The binder covers a mostly helical surface on RNA polymerase subunit sigma-24 from Planctomycetota, where leucines and other nonpolar side chains lie beside basic and polar ones. All structures and effects on binding described here come from computation, not experiment.

Target sequence: MTDTLGDPDELLDCLKRGDEEAVATLFSQHRKRLWRTVNFRMDRRLAGRIDADDVLQESFLAAAQRLEHYVANPSWSPFVWLRMIIMQTLTDMHRHHLGTQMRDAGREAVAPGCRYPQTTTVSLAAQLVGHLTSPSQAAARAEAIAEVEQAIAAMDPLDQEVLALRHFEELSNSEVAEVLEIQQKAASIRYVRALKRLRTALSQIPDFFERDQSV

Starting binder, the first lead: MDKKEKEFLEDMREDIRYGMKTGGFSPEDTEFLYILYMKKVSNEKLKKIFNEIIKEYKEYLKKKKK

Here is the predicted structure of the unmutated complex.
Amino acid sequence: MTDTLGDPDELLDCLKRGDEEAVATLFSQHRKRLWRTVNFRMDRRLAGRIDADDVLQESFLAAAQRLEHYVANPSWSPFVWLRMIIMQTLTDMHRHHLGTQMRDAGREAVAPGCRYPQTTTVSLAAQLVGHLTSPSQAAARAEAIAEVEQAIAAMDPLDQEVLALRHFEELSNSEVAEVLEIQQKAASIRYVRALKRLRTALSQIPDFFERDQSV
Amino acid sequence: MDKKEKEFLEDMREDIRYGMKTGGFSPEDTEFLYILYMKKVSNEKLKKIFNEIIKEYKEYLKKKKK
Repeated sequence: MTDTLGDPDELLDCLKRGDEEAVATLFSQHRKRLWRTVNFRMDRRLAGRIDADDVLQESFLAAAQRLEHYVANPSWSPFVWLRMIIMQTLTDMHRHHLGTQMRDAGREAVAPGCRYPQTTTVSLAAQLVGHLTSPSQAAARAEAIAEVEQAIAAMDPLDQEVLALRHFEELSNSEVAEVLEIQQKAASIRYVRALKRLRTALSQIPDFFERDQSV
Repeated sequence: MDKKEKEFLEDMREDIRYGMKTGGFSPEDTEFLYILYMKKVSNEKLKKIFNEIIKEYKEYLKKKKK
């Protein structure tokens, strides 16, 4: 959809009207990252029963019902607000379709504001391996993904979450700070520390950084 | 430069600054950050600015190490 509300002034007018067109515009503007959040956070046991579009549709309805409240007192950036609605929708759908038999990861203590902390270390590992290895290493990629997954899984849970938010869900530092309810400085510090720990772990994987990468 | 590009550069500068000050970043850690950020850049103007910032911080790290 070409966003006819891409003009900030027209979006503001739609928000003042409090109608579904404003919500549709916000969803359209952030759809790719919202889709990433759903796919990253949805319990795999629901595959084949509901899909990401089902979650986005329910979240759209919930956002429309809450738009007036958000506009009157916007505590979060628009993307983070929509993401919070998605996380609540996922929580409700997980409870509805899975009952009390939640994913094991969902029982962990996690940063405030996260009810179902899914560590998708497999997705992070695959993304990192695909971007950090040469095409000549394709045959070894499956083994590298498993090793990178283990390295990520051994990290502190908050470090894993910050890496996921920054690299998989593509949140900015300020958006991560909003999600984790910490200062933006703290979010950046946590990210760079997690990055250093990740690089150290990856350097222990034989030939991961290729011998000729000494340049 | 649009708002998203400006935010990207500010995030990068902030990450590099805190990597040096509190993260104990080596030159290798800085290069790892560079690789990850470089994959998100498709705009040649942003690439140029990004490379200038990284070069400045790599030189700073070399001086600090001595």

The binder has 66 residues and meets the target mainly through its first two helices. Every residue numbered above 100 belongs to the target.

The first mutant has glutamine in place of Tyr37, and its predicted binding is on a par with the start. In the second helix, the tyrosine's hydrogen bond to Arg166 gives way to one from glutamine to Tyr191, apparently an even trade. The change is not kept.

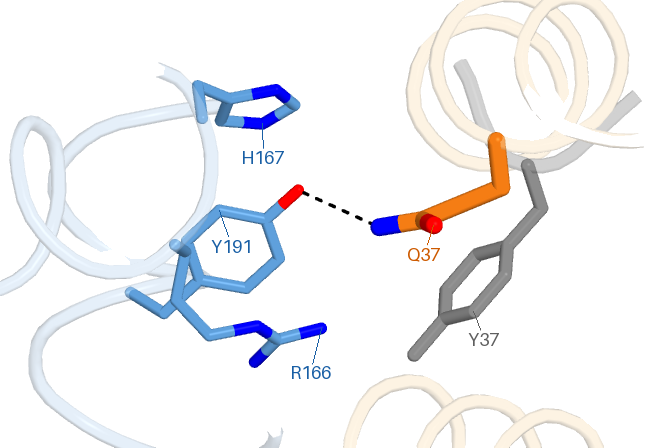
Glutamine (orange) in place of Tyr37 (gray), with the target's Arg166, His167 and Tyr191 in blue. Only one of the repeated predictions is pictured each time, with dashes for its possible hydrogen bonds; the text follows the consensus of the predictions, so the two can differ.

Between the current lead and a mutant with isoleucine in place of Lys39, the better predicted binder is the mutant. The lysine touches His131 and hydrogen bonds to its backbone. Isoleucine gives up that bond but rests against Gln127, Leu128 and His131, while Phe32 gains Leu128 and Ile35 gains Leu132. A branched nonpolar side chain probably suits this leucine-rich patch better than a charged one. This mutant becomes the current lead.

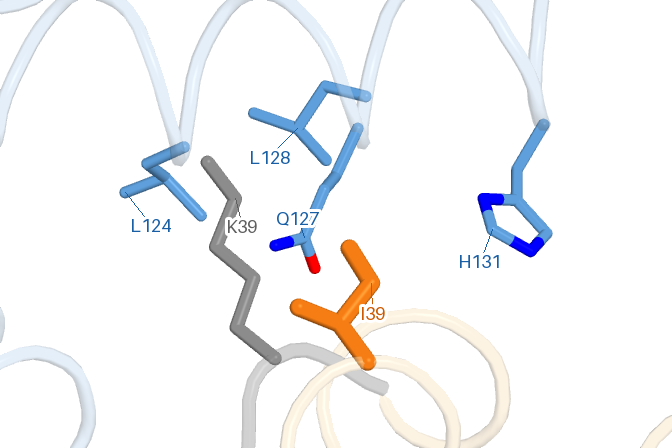
Isoleucine in place of Lys39, old binder overlaid on the new pose, near Leu124, Gln127, Leu128 and His131.

With glutamate in place of Tyr18, modelled binding stays about the same. This first-helix position keeps Lys185 and Ile189 and loses Ser188, so the aromatic ring seems dispensable. The lead stands.

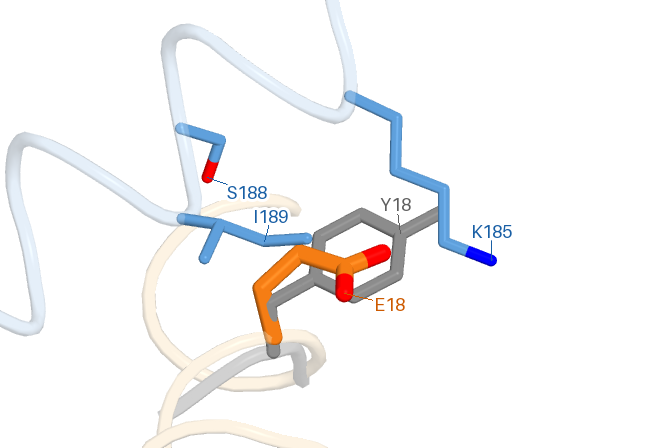
Glutamate in place of Tyr18, beside Lys185, Ser188 and Ile189.

For glutamine in place of Lys40, the prediction is again parity, and the lead is unchanged. The lysine touches His167 and sits near the like charge of Arg166. Glutamine removes that charge and hydrogen bonds to His167, without evident benefit.

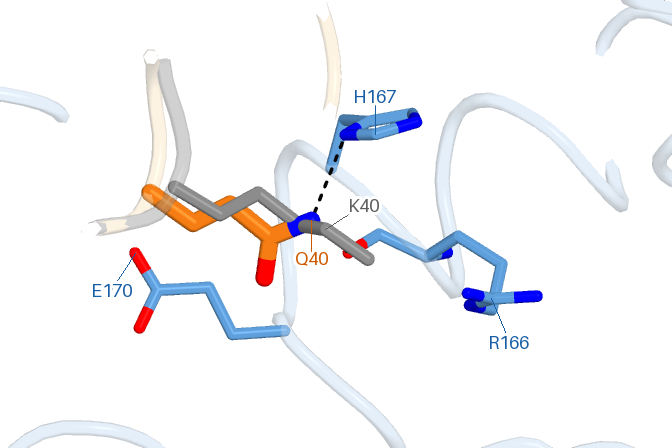
Glutamine in place of Lys40, with Arg166, His167 and Glu170.

Set against a mutant with serine in place of Glu14, tyrosine in place of Phe32 and lysine in place of Leu33, the current lead is expected to bind far better. The pose shifts. Position 14 loses its hydrogen bonds to Asn173 and Gln184, position 32 leaves the pocket formed by Leu128, Leu195, Leu198, Arg199 and Leu202, and position 33 trades Leu195 for Phe209. Adding polar groups to a nonpolar patch is a plausible cause, but the changes cannot be separated.

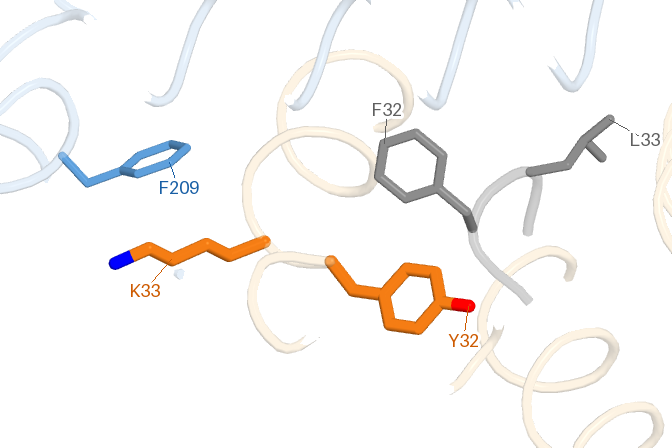
Tyrosine in place of Phe32 and lysine in place of Leu33, old binder overlaid on the new pose, with Phe209.

If tyrosine goes in place of Leu33, predicted binding weakens sharply. Both side chains touch Leu195, but in the mutant Asp29 loses its salt bridge to Lys196 and Phe32 loses Leu128. The larger ring may disturb its neighbors' fit, and a few new contacts elsewhere do not compensate.

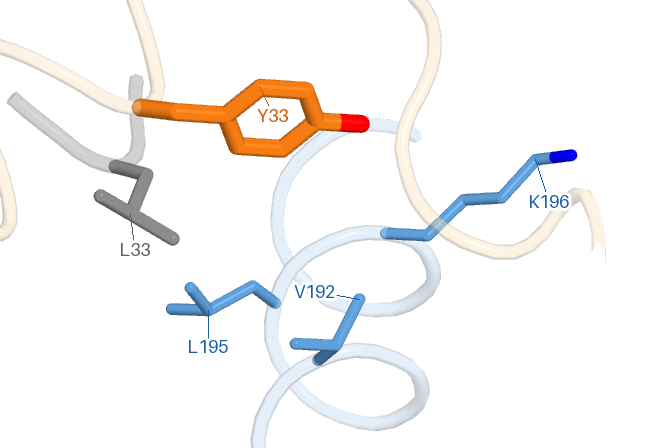
Tyrosine in place of Leu33, near Val192, Leu195 and Lys196.

With alanine in place of Glu7, glycine in place of Asp11 and tyrosine in place of Lys62, the computed result is a loss of binding. Glu7 and Lys62 only graze the target, and their replacements make no lasting contact. Glycine gives up Asp11's hydrogen bond to the Asn173 backbone, and Glu14 lets go of Asn173, Gln184 and Ser188. Glycine may also loosen the helix, though its share of the loss is unknown.

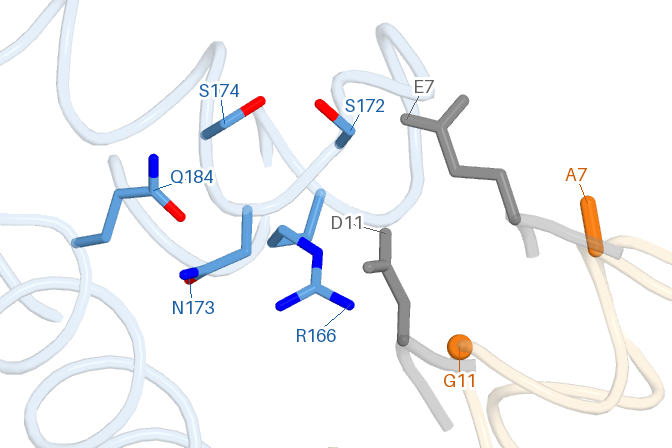
Glycine in place of Asp11 and alanine in place of Glu7, with Ser172, Asn173, Ser174 and Gln184.

Of the current lead and a mutant with tyrosine in place of Asp11, the lead is by far the better predicted binder. The ring leans on Ser172 instead of bonding to Asn173, and Glu14 loses the same partners. A short carboxylate is well suited to accepting a backbone hydrogen bond at the start of a target helix, a job tyrosine apparently cannot take over.

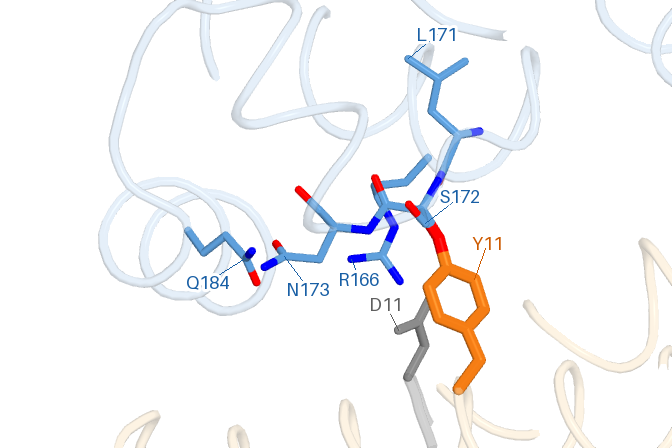
Tyrosine in place of Asp11, near Arg166, Ser172, Asn173 and Gln184.

Introducing lysine in place of Phe25, tyrosine in place of Ile35 and leucine in place of Met38 greatly weakens modelled binding. Position 25, in the binder's loop, loses Val192 and Leu195, and position 38 loses His131. Tyr35 keeps Leu132 and reaches Asp212, while the Asp29 salt bridge to Lys196 breaks. Lost nonpolar contact may matter, but no change is tested alone.

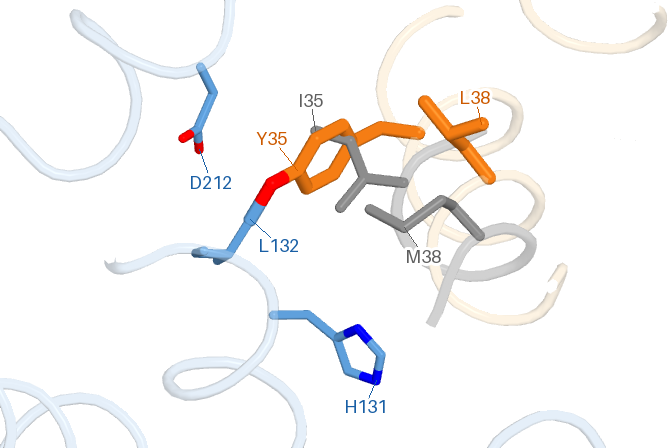
Tyrosine in place of Ile35 and leucine in place of Met38, with His131, Leu132 and Asp212.

For glutamate in place of Tyr18, methionine in place of Leu36 and leucine in place of Phe50, the prediction is a gain in binding. Glu18 touches Lys185, Ser188 and Ile189, as the tyrosine does. Met36 keeps leucine's partners, Leu128, His167 and Leu195, and position 50, in the third helix, stays off the target. Glu7 gains a hydrogen bond to Ser172, and Lys40 one to the Arg166 backbone. Flexible methionine might fit more snugly, but the contacts single out no cause, and Glu18 alone makes little difference. All three changes pass into the new lead.

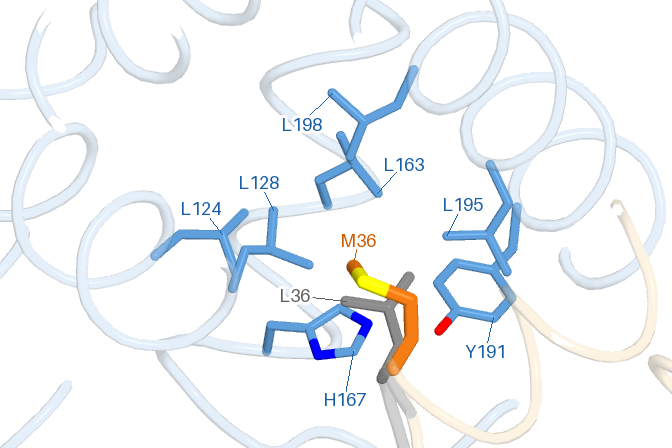
Methionine in place of Leu36, among Leu128, Leu163, His167, Tyr191 and Leu195.

Between this lead and a mutant with asparagine in place of Asp15, methionine in place of Ile39 and leucine in place of Lys40, neither is clearly the better predicted binder. Asn15 keeps the hydrogen bonds to Asn173 and Ser188 but loses the salt bridge to Arg166, which Asp11 picks up, perhaps in compensation. Met39 covers the same patch as isoleucine, and Leu40 still touches His167 without bonding to Arg166. The lead stays.

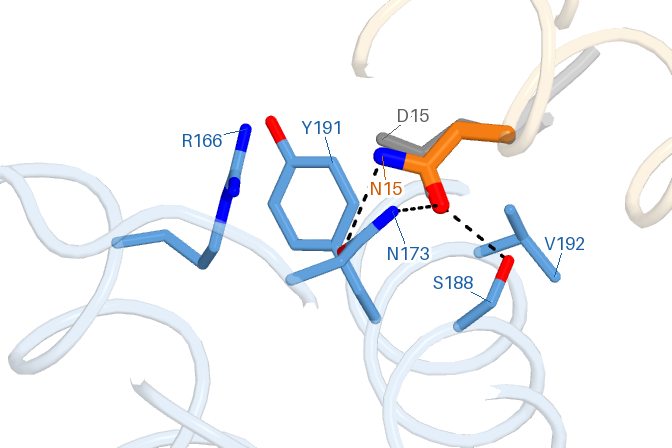
Asparagine in place of Asp15, with Arg166, Asn173, Ser188, Tyr191 and Val192.

If asparagine goes in place of Asp15, leucine in place of Phe32 and glutamine in place of Tyr37, binding is expected to fall steeply. Leu32 reaches only Leu198 and Arg199, losing Leu128, Leu195 and Leu202. The other two changes have appeared in mutants with little net effect, so an underfilled pocket is the likeliest explanation. Together, however, they also strip positions 15 and 37 of their bonds to Arg166.

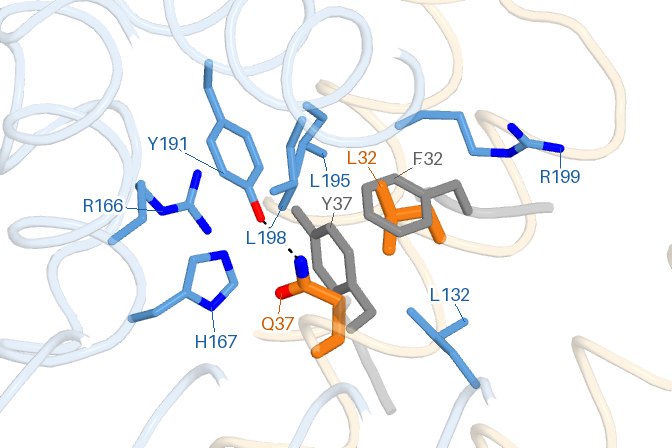
Leucine in place of Phe32 and glutamine in place of Tyr37, with Arg166, Tyr191, Leu195, Leu198 and Arg199.

With leucine in place of Glu7 and tryptophan in place of both Asp29 and Phe32, the computed result is a large loss. Leu7 leaves Ser172. Trp29 lies against Val192, Leu195 and Lys196 but gives up the salt bridges to Lys196 and Arg199. Trp32 keeps the pocket contacts, adds Phe209 and hydrogen bonds to the Leu195 backbone, yet Leu33 loses Leu195. Crowding and lost charge pairing could both outweigh the added contact.

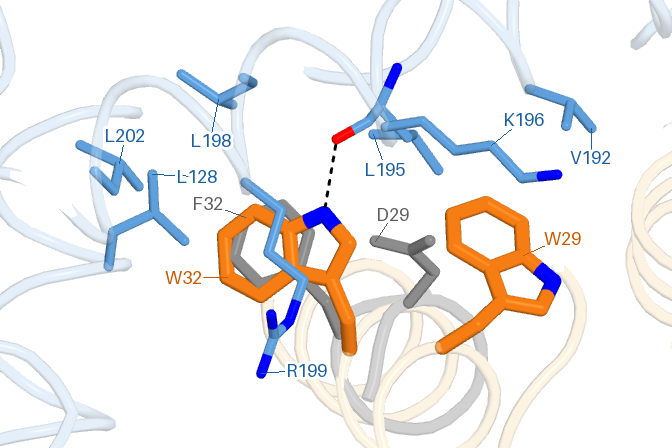
Tryptophan in place of Phe32 and Asp29, near Leu128, Leu195, Lys196, Arg199 and Leu202.

Compared with a mutant carrying glutamate in place of Lys40, the current lead is the better predicted binder. Glutamate hydrogen bonds to His167 instead of the Arg166 backbone, and Glu7 loses Ser172. Since uncharged glutamine and leucine appear tolerated here, the trouble may be a negative charge near Glu170.

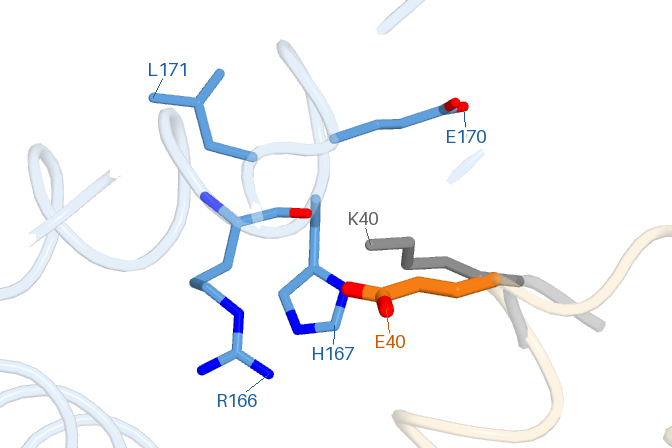
Glutamate in place of Lys40, with Arg166, His167, Glu170 and Leu171.

Putting tyrosine in place of Glu7, Asp11 and Thr22 weakens predicted binding greatly. Tyr7 loses Ser172, while Tyr22 keeps Ile189 and adds Lys185. Tyr11 leaves Asn173 to touch Ser172 and bond to the Leu171 backbone, and Glu14 detaches again. The result echoes that of Tyr11 alone, which may suffice to explain it.

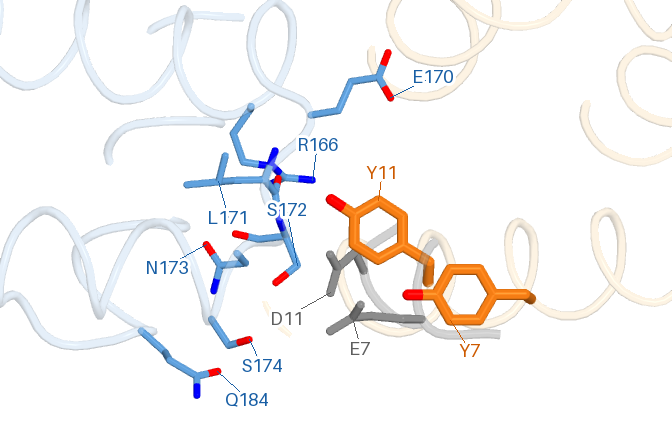
Tyrosine in place of Asp11 and Glu7, near Leu171, Ser172, Asn173 and Gln184.

For leucine in place of Glu18, the modelled result is parity, and the change is not kept. Leucine holds Lys185 and Ile189 but not Ser188. Glu14 loses its partners here too, at no clear cost, so its detachment alone probably does not explain the losses at position 11.

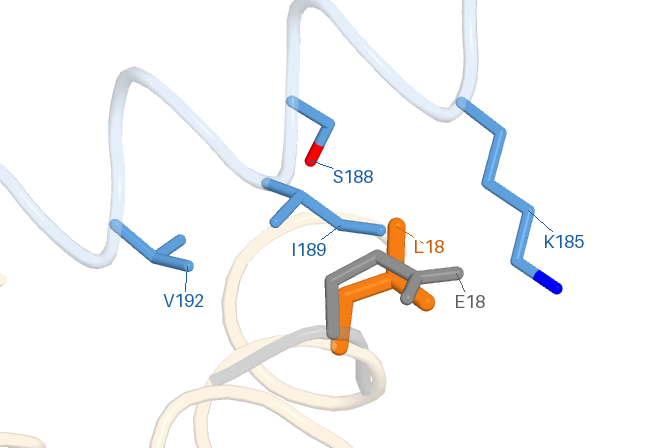
Leucine in place of Glu18, beside Lys185, Ser188, Ile189 and Val192.

The best design is the current lead, with glutamate in place of Tyr18, methionine in place of Leu36, isoleucine in place of Lys39 and leucine in place of Phe50. It is predicted to bind far better than the start, with a confidently modelled interface.

Final binder: MDKKEKEFLEDMREDIREGMKTGGFSPEDTEFLYIMYMIKVSNEKLKKILNEIIKEYKEYLKKKKK

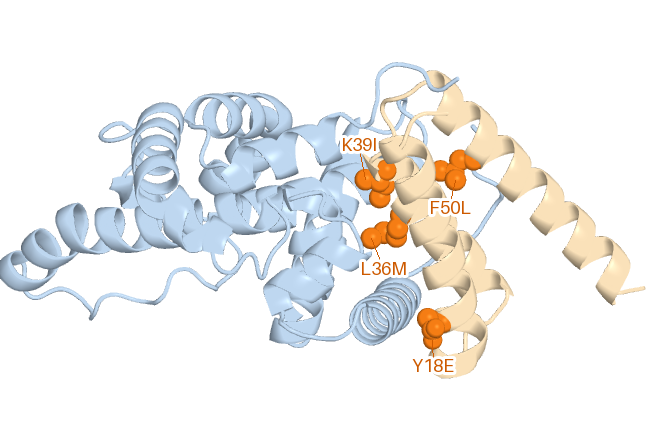
The final complex, target pale blue and binder pale orange, with side chains that differ from the start as orange spheres.

Against this target, the predictions favor a nonpolar face on the binder's second helix: isoleucine or perhaps methionine at 39 against Leu128 and His131, methionine or leucine at 36, and leucine at 33 on Leu195. They also favor keeping Phe32 in its leucine-lined pocket, Phe25 on Val192, and Asp29 paired with Lys196 and Arg199, although those three are changed only in combinations.

On the first helix, they favor aspartate at 11 for the Asn173 backbone, and aspartate or perhaps asparagine at 15 for Asn173 and Ser188. Position 18 accepts aromatic, acidic or aliphatic side chains, 37 accepts tyrosine or glutamine, and 40 accepts lysine or an uncharged residue. The clearest things to avoid are tyrosine at 11 or 33 and glutamate at 40.